# Design review: a minibinder against a CarboxypepD_reg-like domain-containing protein

## The starting design and how it sat

The starting design was a helical minibinder of 80 residues, modelled against a CarboxypepD_reg-like domain-containing protein from Bacteroidota.

Starting design: QYKSLFRRMLEENKKSKSESSRKKQEKLLKKNLKEYNAKSVDDLTNEQILNIYFRFKIKGLKYPKEIDKEMFRLYKEYRQ

Target, possibly a single domain of the protein: MRKIANVILLFTCLLFSYCSPTEAYHGYVYDGLTREPLTKVLVKERLPANAKFTYTDAKGYFRIENKKQSFTDLIFSLDKYRIDTLPSIWSQHGEKLKYTFLNHTPDTVFLMLKDSL

Predicted complex (target, then binder):
Amino acid sequence: MRKIANVILLFTCLLFSYCSPTEAYHGYVYDGLTREPLTKVLVKERLPANAKFTYTDAKGYFRIENKKQSFTDLIFSLDKYRIDTLPSIWSQHGEKLKYTFLNHTPDTVFLMLKDSL
Amino acid sequence: QYKSLFRRMLEENKKSKSESSRKKQEKLLKKNLKEYNAKSVDDLTNEQILNIYFRFKIKGLKYPKEIDKEMFRLYKEYRQ
């Protein structure tokens, strides 16, 4: 019984991973050179009229609710850092959709200081 | 060109022999028009059209490869 329940749970998790994006954008933001978390990074939806936004916490973590499933770019902004704009959805020709920030595992962003080359 | 492609997409699904596919698209379209306070496709913005397309794909609606290619070309252009 335990092994059957574990298989059912694993199969259910796999189905969710392949079928649906999460109901929130989430991820971590780090300095691309030091790999240290960046706090108070402004993370903002690029394009809807009432763009949602948040700031990263002390661990560099951000979360933006997305229950209505908007698939916009996120803009990452912090003073002295290059602004980065990253898509939340990608495909080469529309046949297979890939997500960023809408996965169960948080995705990672690296920002670069303006003076770094 | 967004609205015309989106209407073409909707019409391709209406030709489907699958009643469940046709019903799914019709139901999802009504839901999205209501969410965006749109009376018809004419009231949708380019961003809203792209977003509805992604939602339809995520819900399992299938479209001809040429529709998918054109939608993603417009999406890449929109992101510029």

Binder helices 3 and 4 lay mostly against target loops. Helix 3 covered the target's Phe71 and its surroundings, while helix 4 followed the target loop from Ile89 to Leu97 and reached Asp73 on a strand. All structures and binding effects here were computed, and experiments might show something different. Each round tested one mutation on the current lead, initially the starting design.

## Contacts along helices 3 and 4

In round 1, Tyr53Phe was disfavored by the calculation. The helix 3 tyrosine had only grazed target Gly94, and phenylalanine made no lasting contact. Binder Lys57 and Asp68 also lost their contacts with Gly94, so the hydroxyl may have helped indirectly to seat this loop.

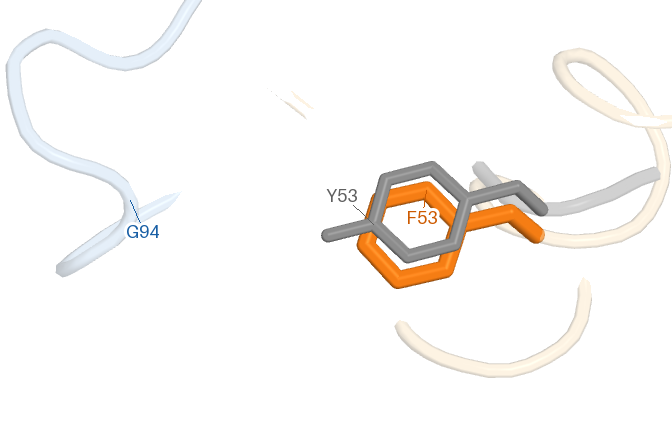
Tyr53Phe near target Gly94, with the old side chain in gray, the new one in orange and the target in blue. Only one of the repeated predictions is pictured each time, with dashes for its possible hydrogen bonds; the description keeps to bonds found in a majority of the models.

Asn51Ile, in round 2, brought a large predicted loss. The asparagine had hydrogen-bonded to the backbone of target Gln69 and Phe71, whereas isoleucine merely rested against Ser70. A hydrocarbon side chain cannot satisfy polar backbone groups, which probably accounted for the cost.

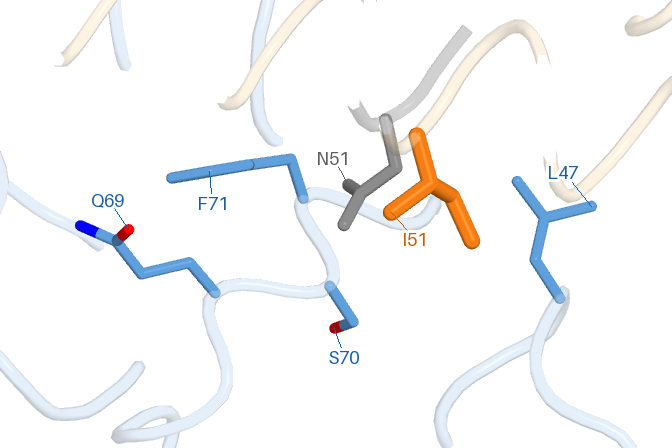
Asn51Ile with target Leu47, Gln69, Ser70 and Phe71.

Round 3 tested Arg79Asn, which was predicted to weaken binding. This helix 4 arginine had formed a salt bridge with target Asp73 and lain against Pro87. Asparagine gave up both and bonded to the Asp73 backbone instead. Removing a positive charge near target Arg46 apparently did not compensate.

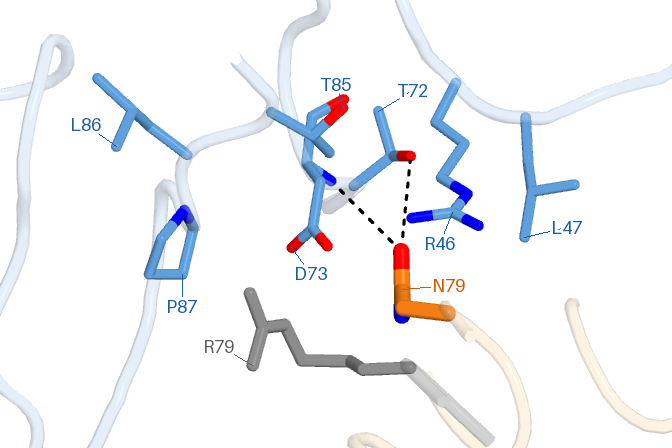
Arg79Asn with target Arg46, Asp73 and Pro87.

## The hydrophobic patch around target Phe71

With Ile58Tyr in round 4, the design was predicted to bind more weakly. Tyrosine kept the isoleucine's contacts with target Pro21, Phe71 and Tyr99, reached Gln69 and bonded to the Thr22 backbone. However, binder Lys57 and Asp68 lost hold of target Gly94, suggesting that the larger ring disturbed the neighboring fit.

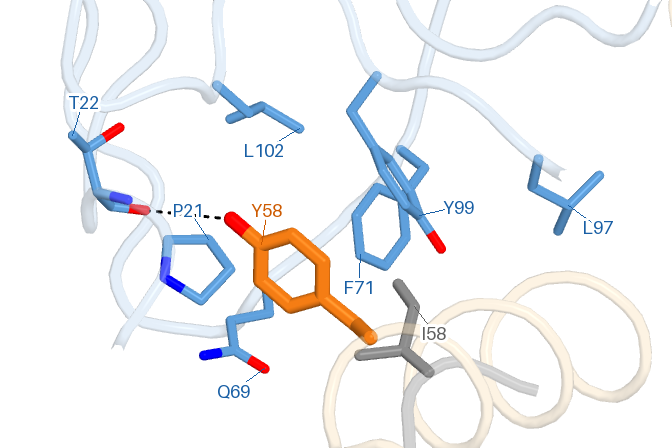
Ile58Tyr among target Pro21, Thr22, Gln69, Phe71 and Tyr99.

Phe54Tyr was strongly disfavored by the calculation in round 5. The ring still sat on target Phe71 and Ile89 and now touched Leu97, so lost contacts were not the explanation. Burying a hydroxyl among nonpolar groups without a hydrogen-bond partner was a plausible cause.

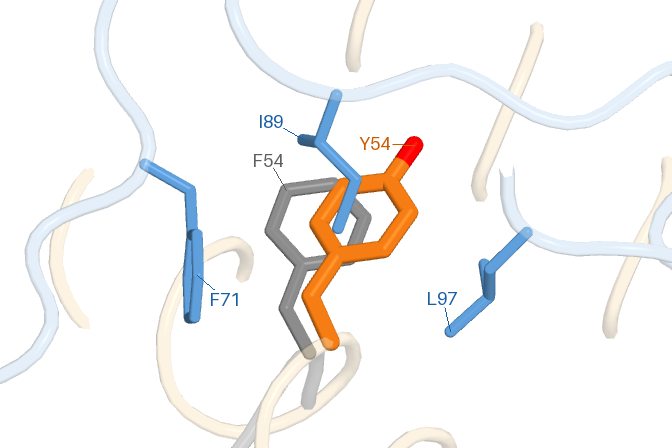
Phe54Tyr against target Phe71, Ile89 and Leu97.

In round 6, Ile58Phe was predicted to diminish binding greatly. Phenylalanine added target Ile89 and Leu97 to the isoleucine's contacts, but binder Lys57 and Asp68 again parted from target Gly94. Both aromatic replacements seemed to fit less well than isoleucine despite touching more of the target.

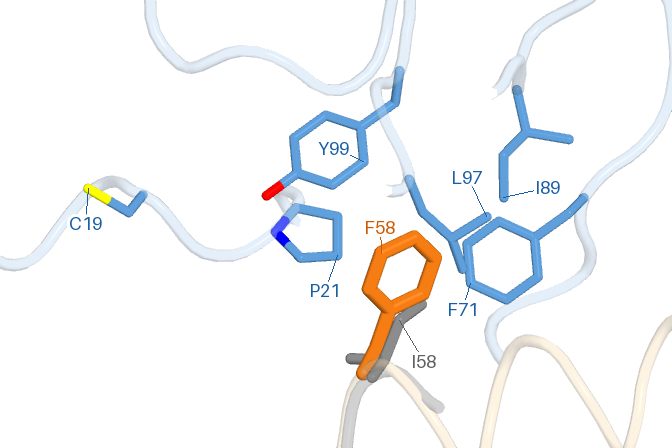
Ile58Phe among target Pro21, Phe71, Ile89, Leu97 and Tyr99.

Arg55Val gave a large predicted loss in round 7. Arginine had donated hydrogen bonds to the backbone of target Lys68 and Gln69. Valine, short and nonpolar, only brushed Gln69 and Phe71, and the missing bonds were the likely cause.

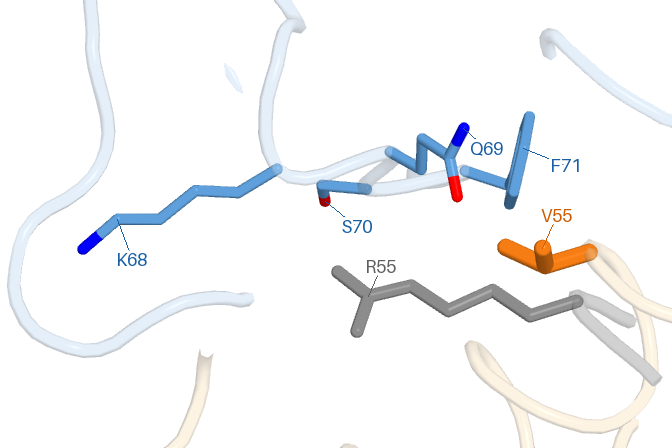
Arg55Val beside target Lys68, Gln69, Ser70 and Phe71.

## The periphery of the interface

Round 8, Arg7Lys, left predicted binding essentially unchanged and was not kept. Neither residue at this helix 1 position made a stable contact with the target, and the charge stayed the same.

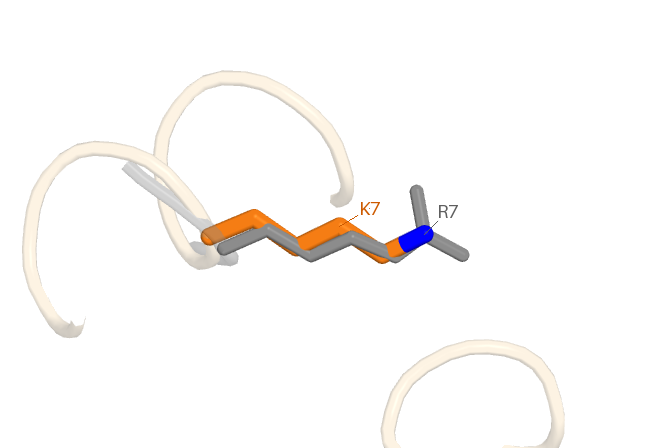
Arg7Lys, with no target residue near enough to be drawn.

Glu47Asp, in round 9, was favored by the calculation and became part of the current lead. Glutamate on helix 3 had touched target Leu47 and Pro48. The shorter aspartate kept the charge but touched only Pro48, and binder Tyr78 also lost contact with target Leu47. These contacts did not explain the gain.

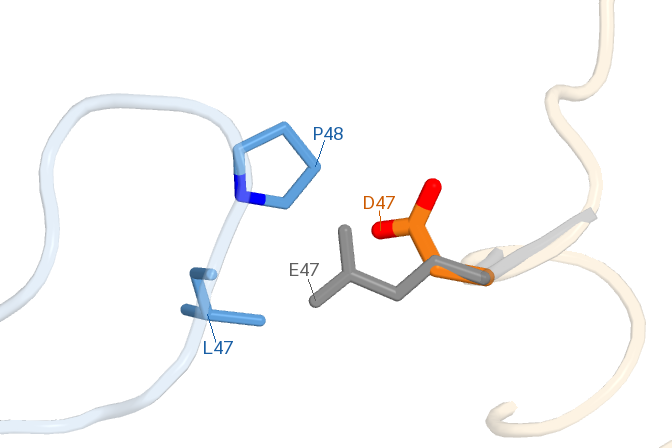
Glu47Asp beside target Leu47 and Pro48.

## The target's Gly94 loop and the adjoining patch

In round 10, Tyr53Thr was predicted to weaken binding sharply. The light touch on target Gly94 vanished, and contacts shifted elsewhere: binder Tyr75 stopped packing against target Ile89, while binder Lys57 reached target Leu97. Together with round 1, this suggested a supporting structural role for the tyrosine.

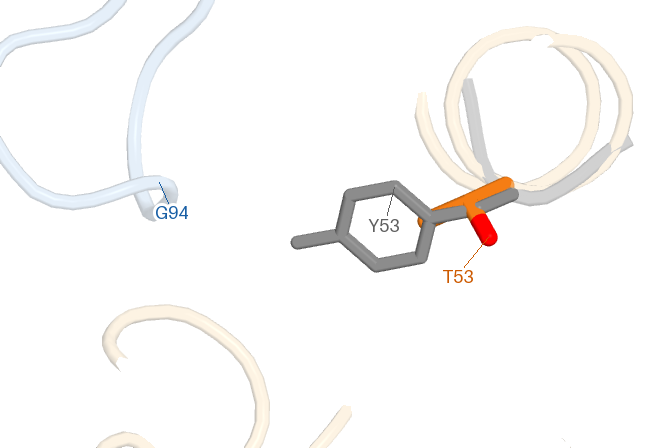
Tyr53Thr near target Gly94.

The calculation strongly disfavored Ile58Met in round 11. Methionine kept target Pro21 and reached Gln69 but left Phe71 and Tyr99. Given the two aromatic variants as well, the site appeared to prefer isoleucine's compact, branched shape, with hydrophobicity alone being insufficient.

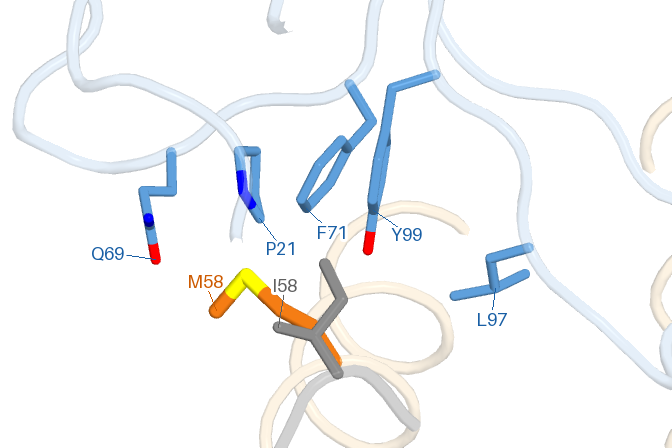
Ile58Met among target Pro21, Gln69, Phe71 and Tyr99.

Round 12, Asp68Leu, produced a large predicted loss. The helix 4 aspartate had sat against target Gly94, which leucine hardly reached. Packing around target Leu97 also changed, as binder Phe72 left it and binder Phe54 and Lys57 met it. A bulkier nonpolar group may have suited this stretch of backbone poorly.

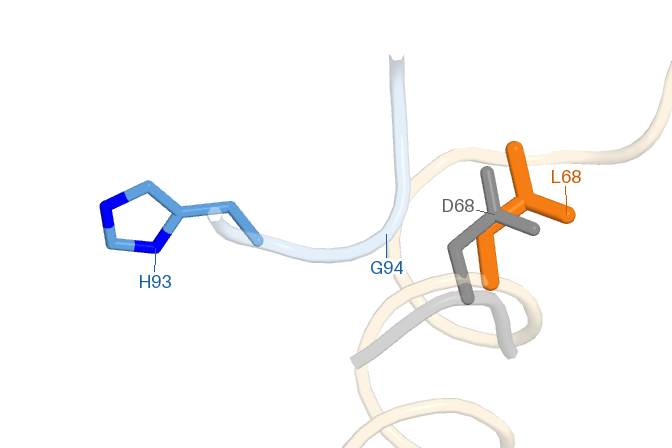
Asp68Leu beside target His93 and Gly94.

Lys57Arg, in round 13, was predicted to strengthen binding and joined Glu47Asp in the current lead. Arginine preserved the lysine's hydrogen bond to the target Gly94 backbone and added packing against Leu97. Binder Lys76 also regained a bond to the target Gln92 backbone, present at the start. Arginine's longer side chain and flat guanidinium group probably let it bond and pack at once.

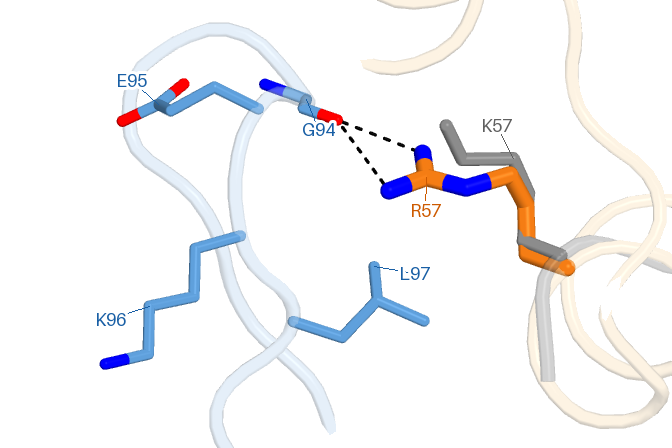
Lys57Arg with target Gly94, Glu95, Lys96 and Leu97.

Phe72Gln was predicted to diminish binding in round 14. The helix 4 ring had nestled against target Trp90, Ser91, Gly94 and Leu97. Glutamine hydrogen-bonded to Ser91 but lost Trp90 and Leu97, and the polar contacts apparently could not replace that nonpolar packing.

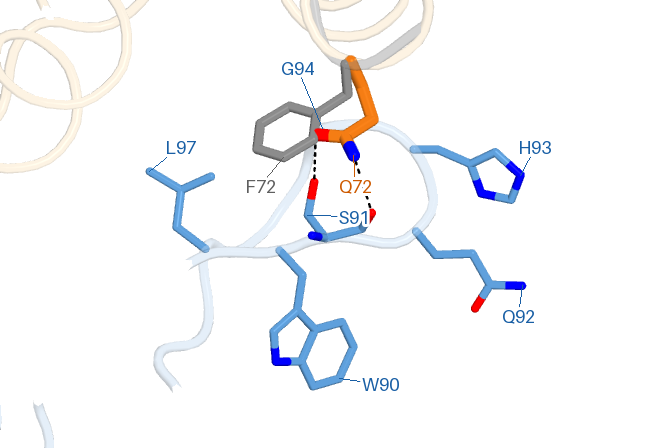
Phe72Gln with target Trp90, Ser91, His93, Gly94 and Leu97.

## Polar contacts with the target's loop backbones

In round 15, the Arg55Tyr design was predicted to bind much more weakly. Tyrosine lay against target Gln69 and Phe71 without the arginine's bonds to the Lys68 and Gln69 backbone. Small and large replacements had now both lost those bonds, pointing to a need for a long, flexible donor.

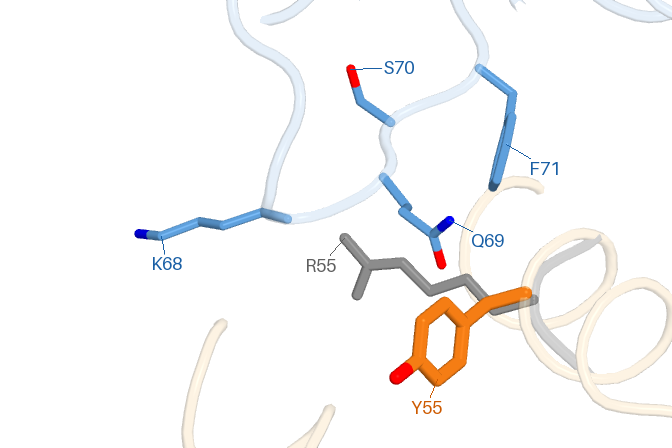
Arg55Tyr beside target Lys68, Gln69, Ser70 and Phe71.

Lys69Asp led to a large predicted loss in round 16. The lysine's main chain had hydrogen-bonded to that of target His93, whereas aspartate scarcely touched it. Binder Lys76 also lost its bond to target Gln92. The shorter, oppositely charged side chain may have shifted how helix 4 met the loop.

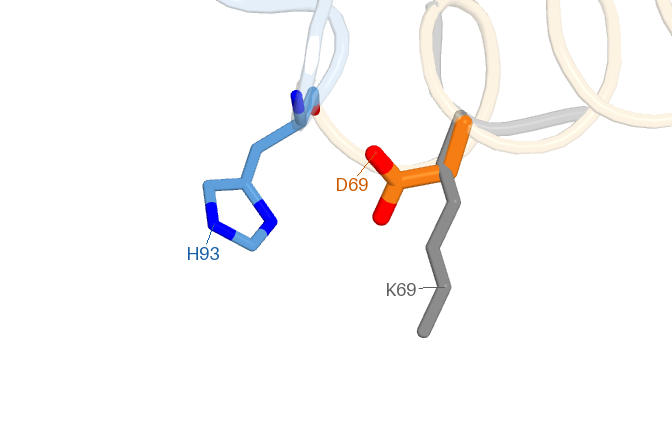
Lys69Asp beside target His93.

Round 17 tested Asp68Glu, which the calculation strongly disfavored. Aspartate's close contact with target Gly94 gave way to glancing ones with Gly94 and Glu95, and binder Tyr75 and Lys76 lost their bonds to the target backbone. Since glutamate kept the charge, size seemed the likelier problem, consistent with the leucine result.

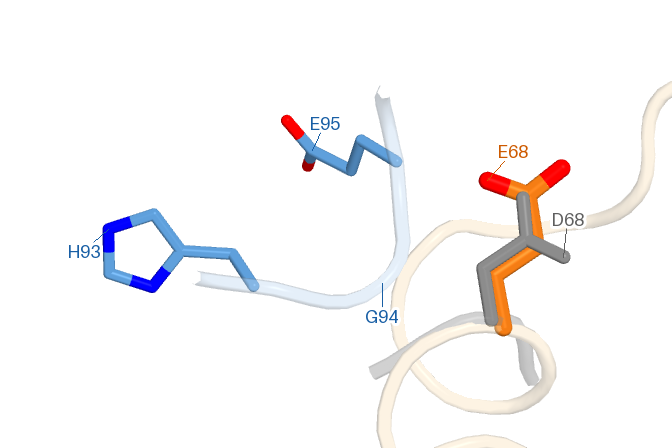
Asp68Glu beside target His93, Gly94 and Glu95.

## The aromatic face of helix 4

Tyr75Arg, in round 18, was predicted to weaken binding greatly. Like tyrosine, arginine touched target Ile89 and bonded to its backbone, and it added a salt bridge to Asp73. However, binder Lys76 and Arg79 lost hydrogen bonds to target Gln92 and Arg46, respectively. The new arginine may have competed with binder Arg79 around the same carboxylate.

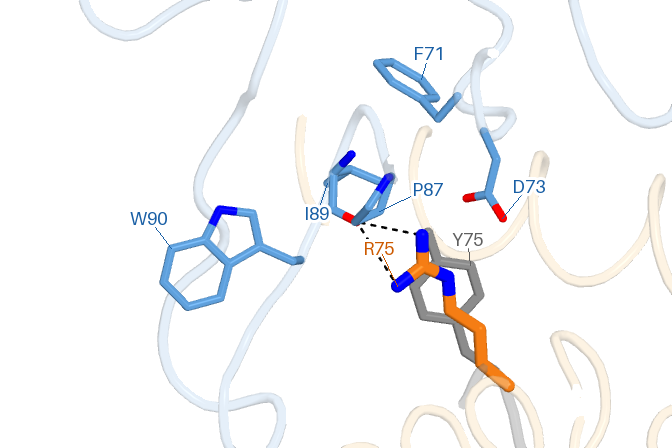
Tyr75Arg with target Phe71, Asp73, Pro87, Ile89 and Trp90.

In round 19, Phe72Glu brought a large predicted loss. Glutamate hydrogen-bonded to target Ser91 and the backbone of His93 and Gly94, but like glutamine it gave up Trp90 and Leu97. The cost of partly burying a charge could explain why it fared worse than the neutral amide.

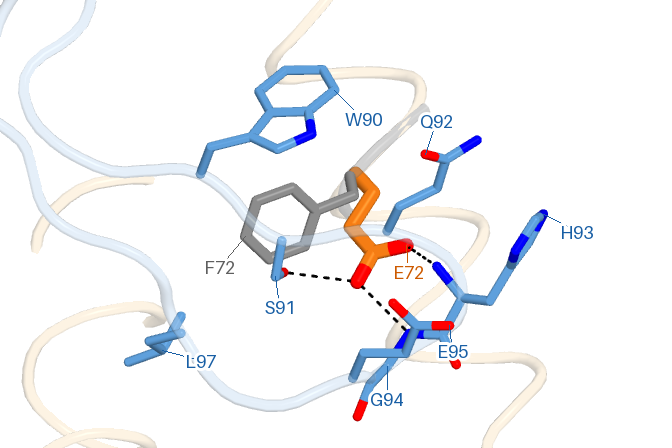
Phe72Glu with target Trp90, Ser91, His93, Gly94 and Leu97.

## The resulting design and what the target wanted

The best design carried Glu47Asp/Lys57Arg. It was predicted to bind much more tightly than the starting design, and its interface was modelled with confidence. In that model, binder Asp47 and Tyr78 both touched target Leu47, so the contact losses of round 9 did not persist.

Final design: QYKSLFRRMLEENKKSKSESSRKKQEKLLKKNLKEYNAKSVDDLTNDQILNIYFRFRIKGLKYPKEIDKEMFRLYKEYRQ

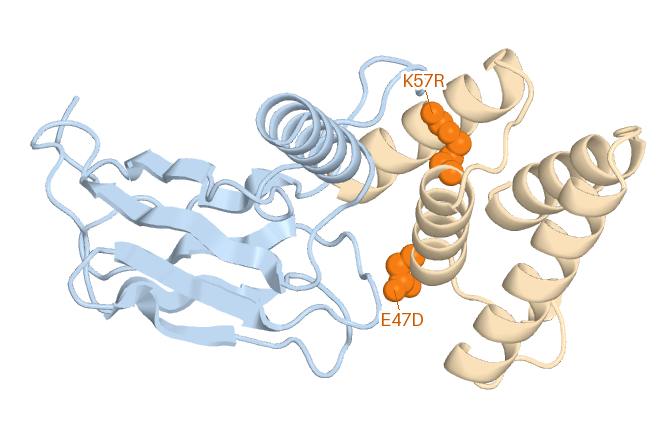
The whole final complex, with the target in pale blue, the binder in pale orange and the Glu47Asp/Lys57Arg side chains as orange spheres.

The predictions favored a closely fitted nonpolar center surrounded by hydrogen bonds to the target's loop backbones. At the center, they preferred binder Phe54 on target Phe71 and Ile89, the branched binder Ile58 on target Pro21, Phe71 and Tyr99, and binder Phe72 against target Trp90 and Leu97. Binder Tyr75 supplied both packing and a hydrogen bond at target Ile89.

Around that center, they favored an amide at binder position 51 and arginine at 55 for the target backbone from Lys68 to Phe71. Arginine was also preferred at binder position 57, facing target Gly94 and Leu97, and at 79, facing target Asp73. Aspartate was favored over glutamate at binder positions 47 and 68, and the predictions supported keeping binder Lys69 and Tyr53 despite their modest side-chain contact with the target.

The calculation disfavored polar groups at binder positions 54 and 72, aromatic or unbranched replacements at 58, extra bulk at 68, an acid at 69 and arginine at 75. It also disfavored trading hydrogen bonds to the target backbone for packing. Added contacts often came with a predicted loss when existing ones were disturbed, particularly along the target loop from Ile89 to Leu97.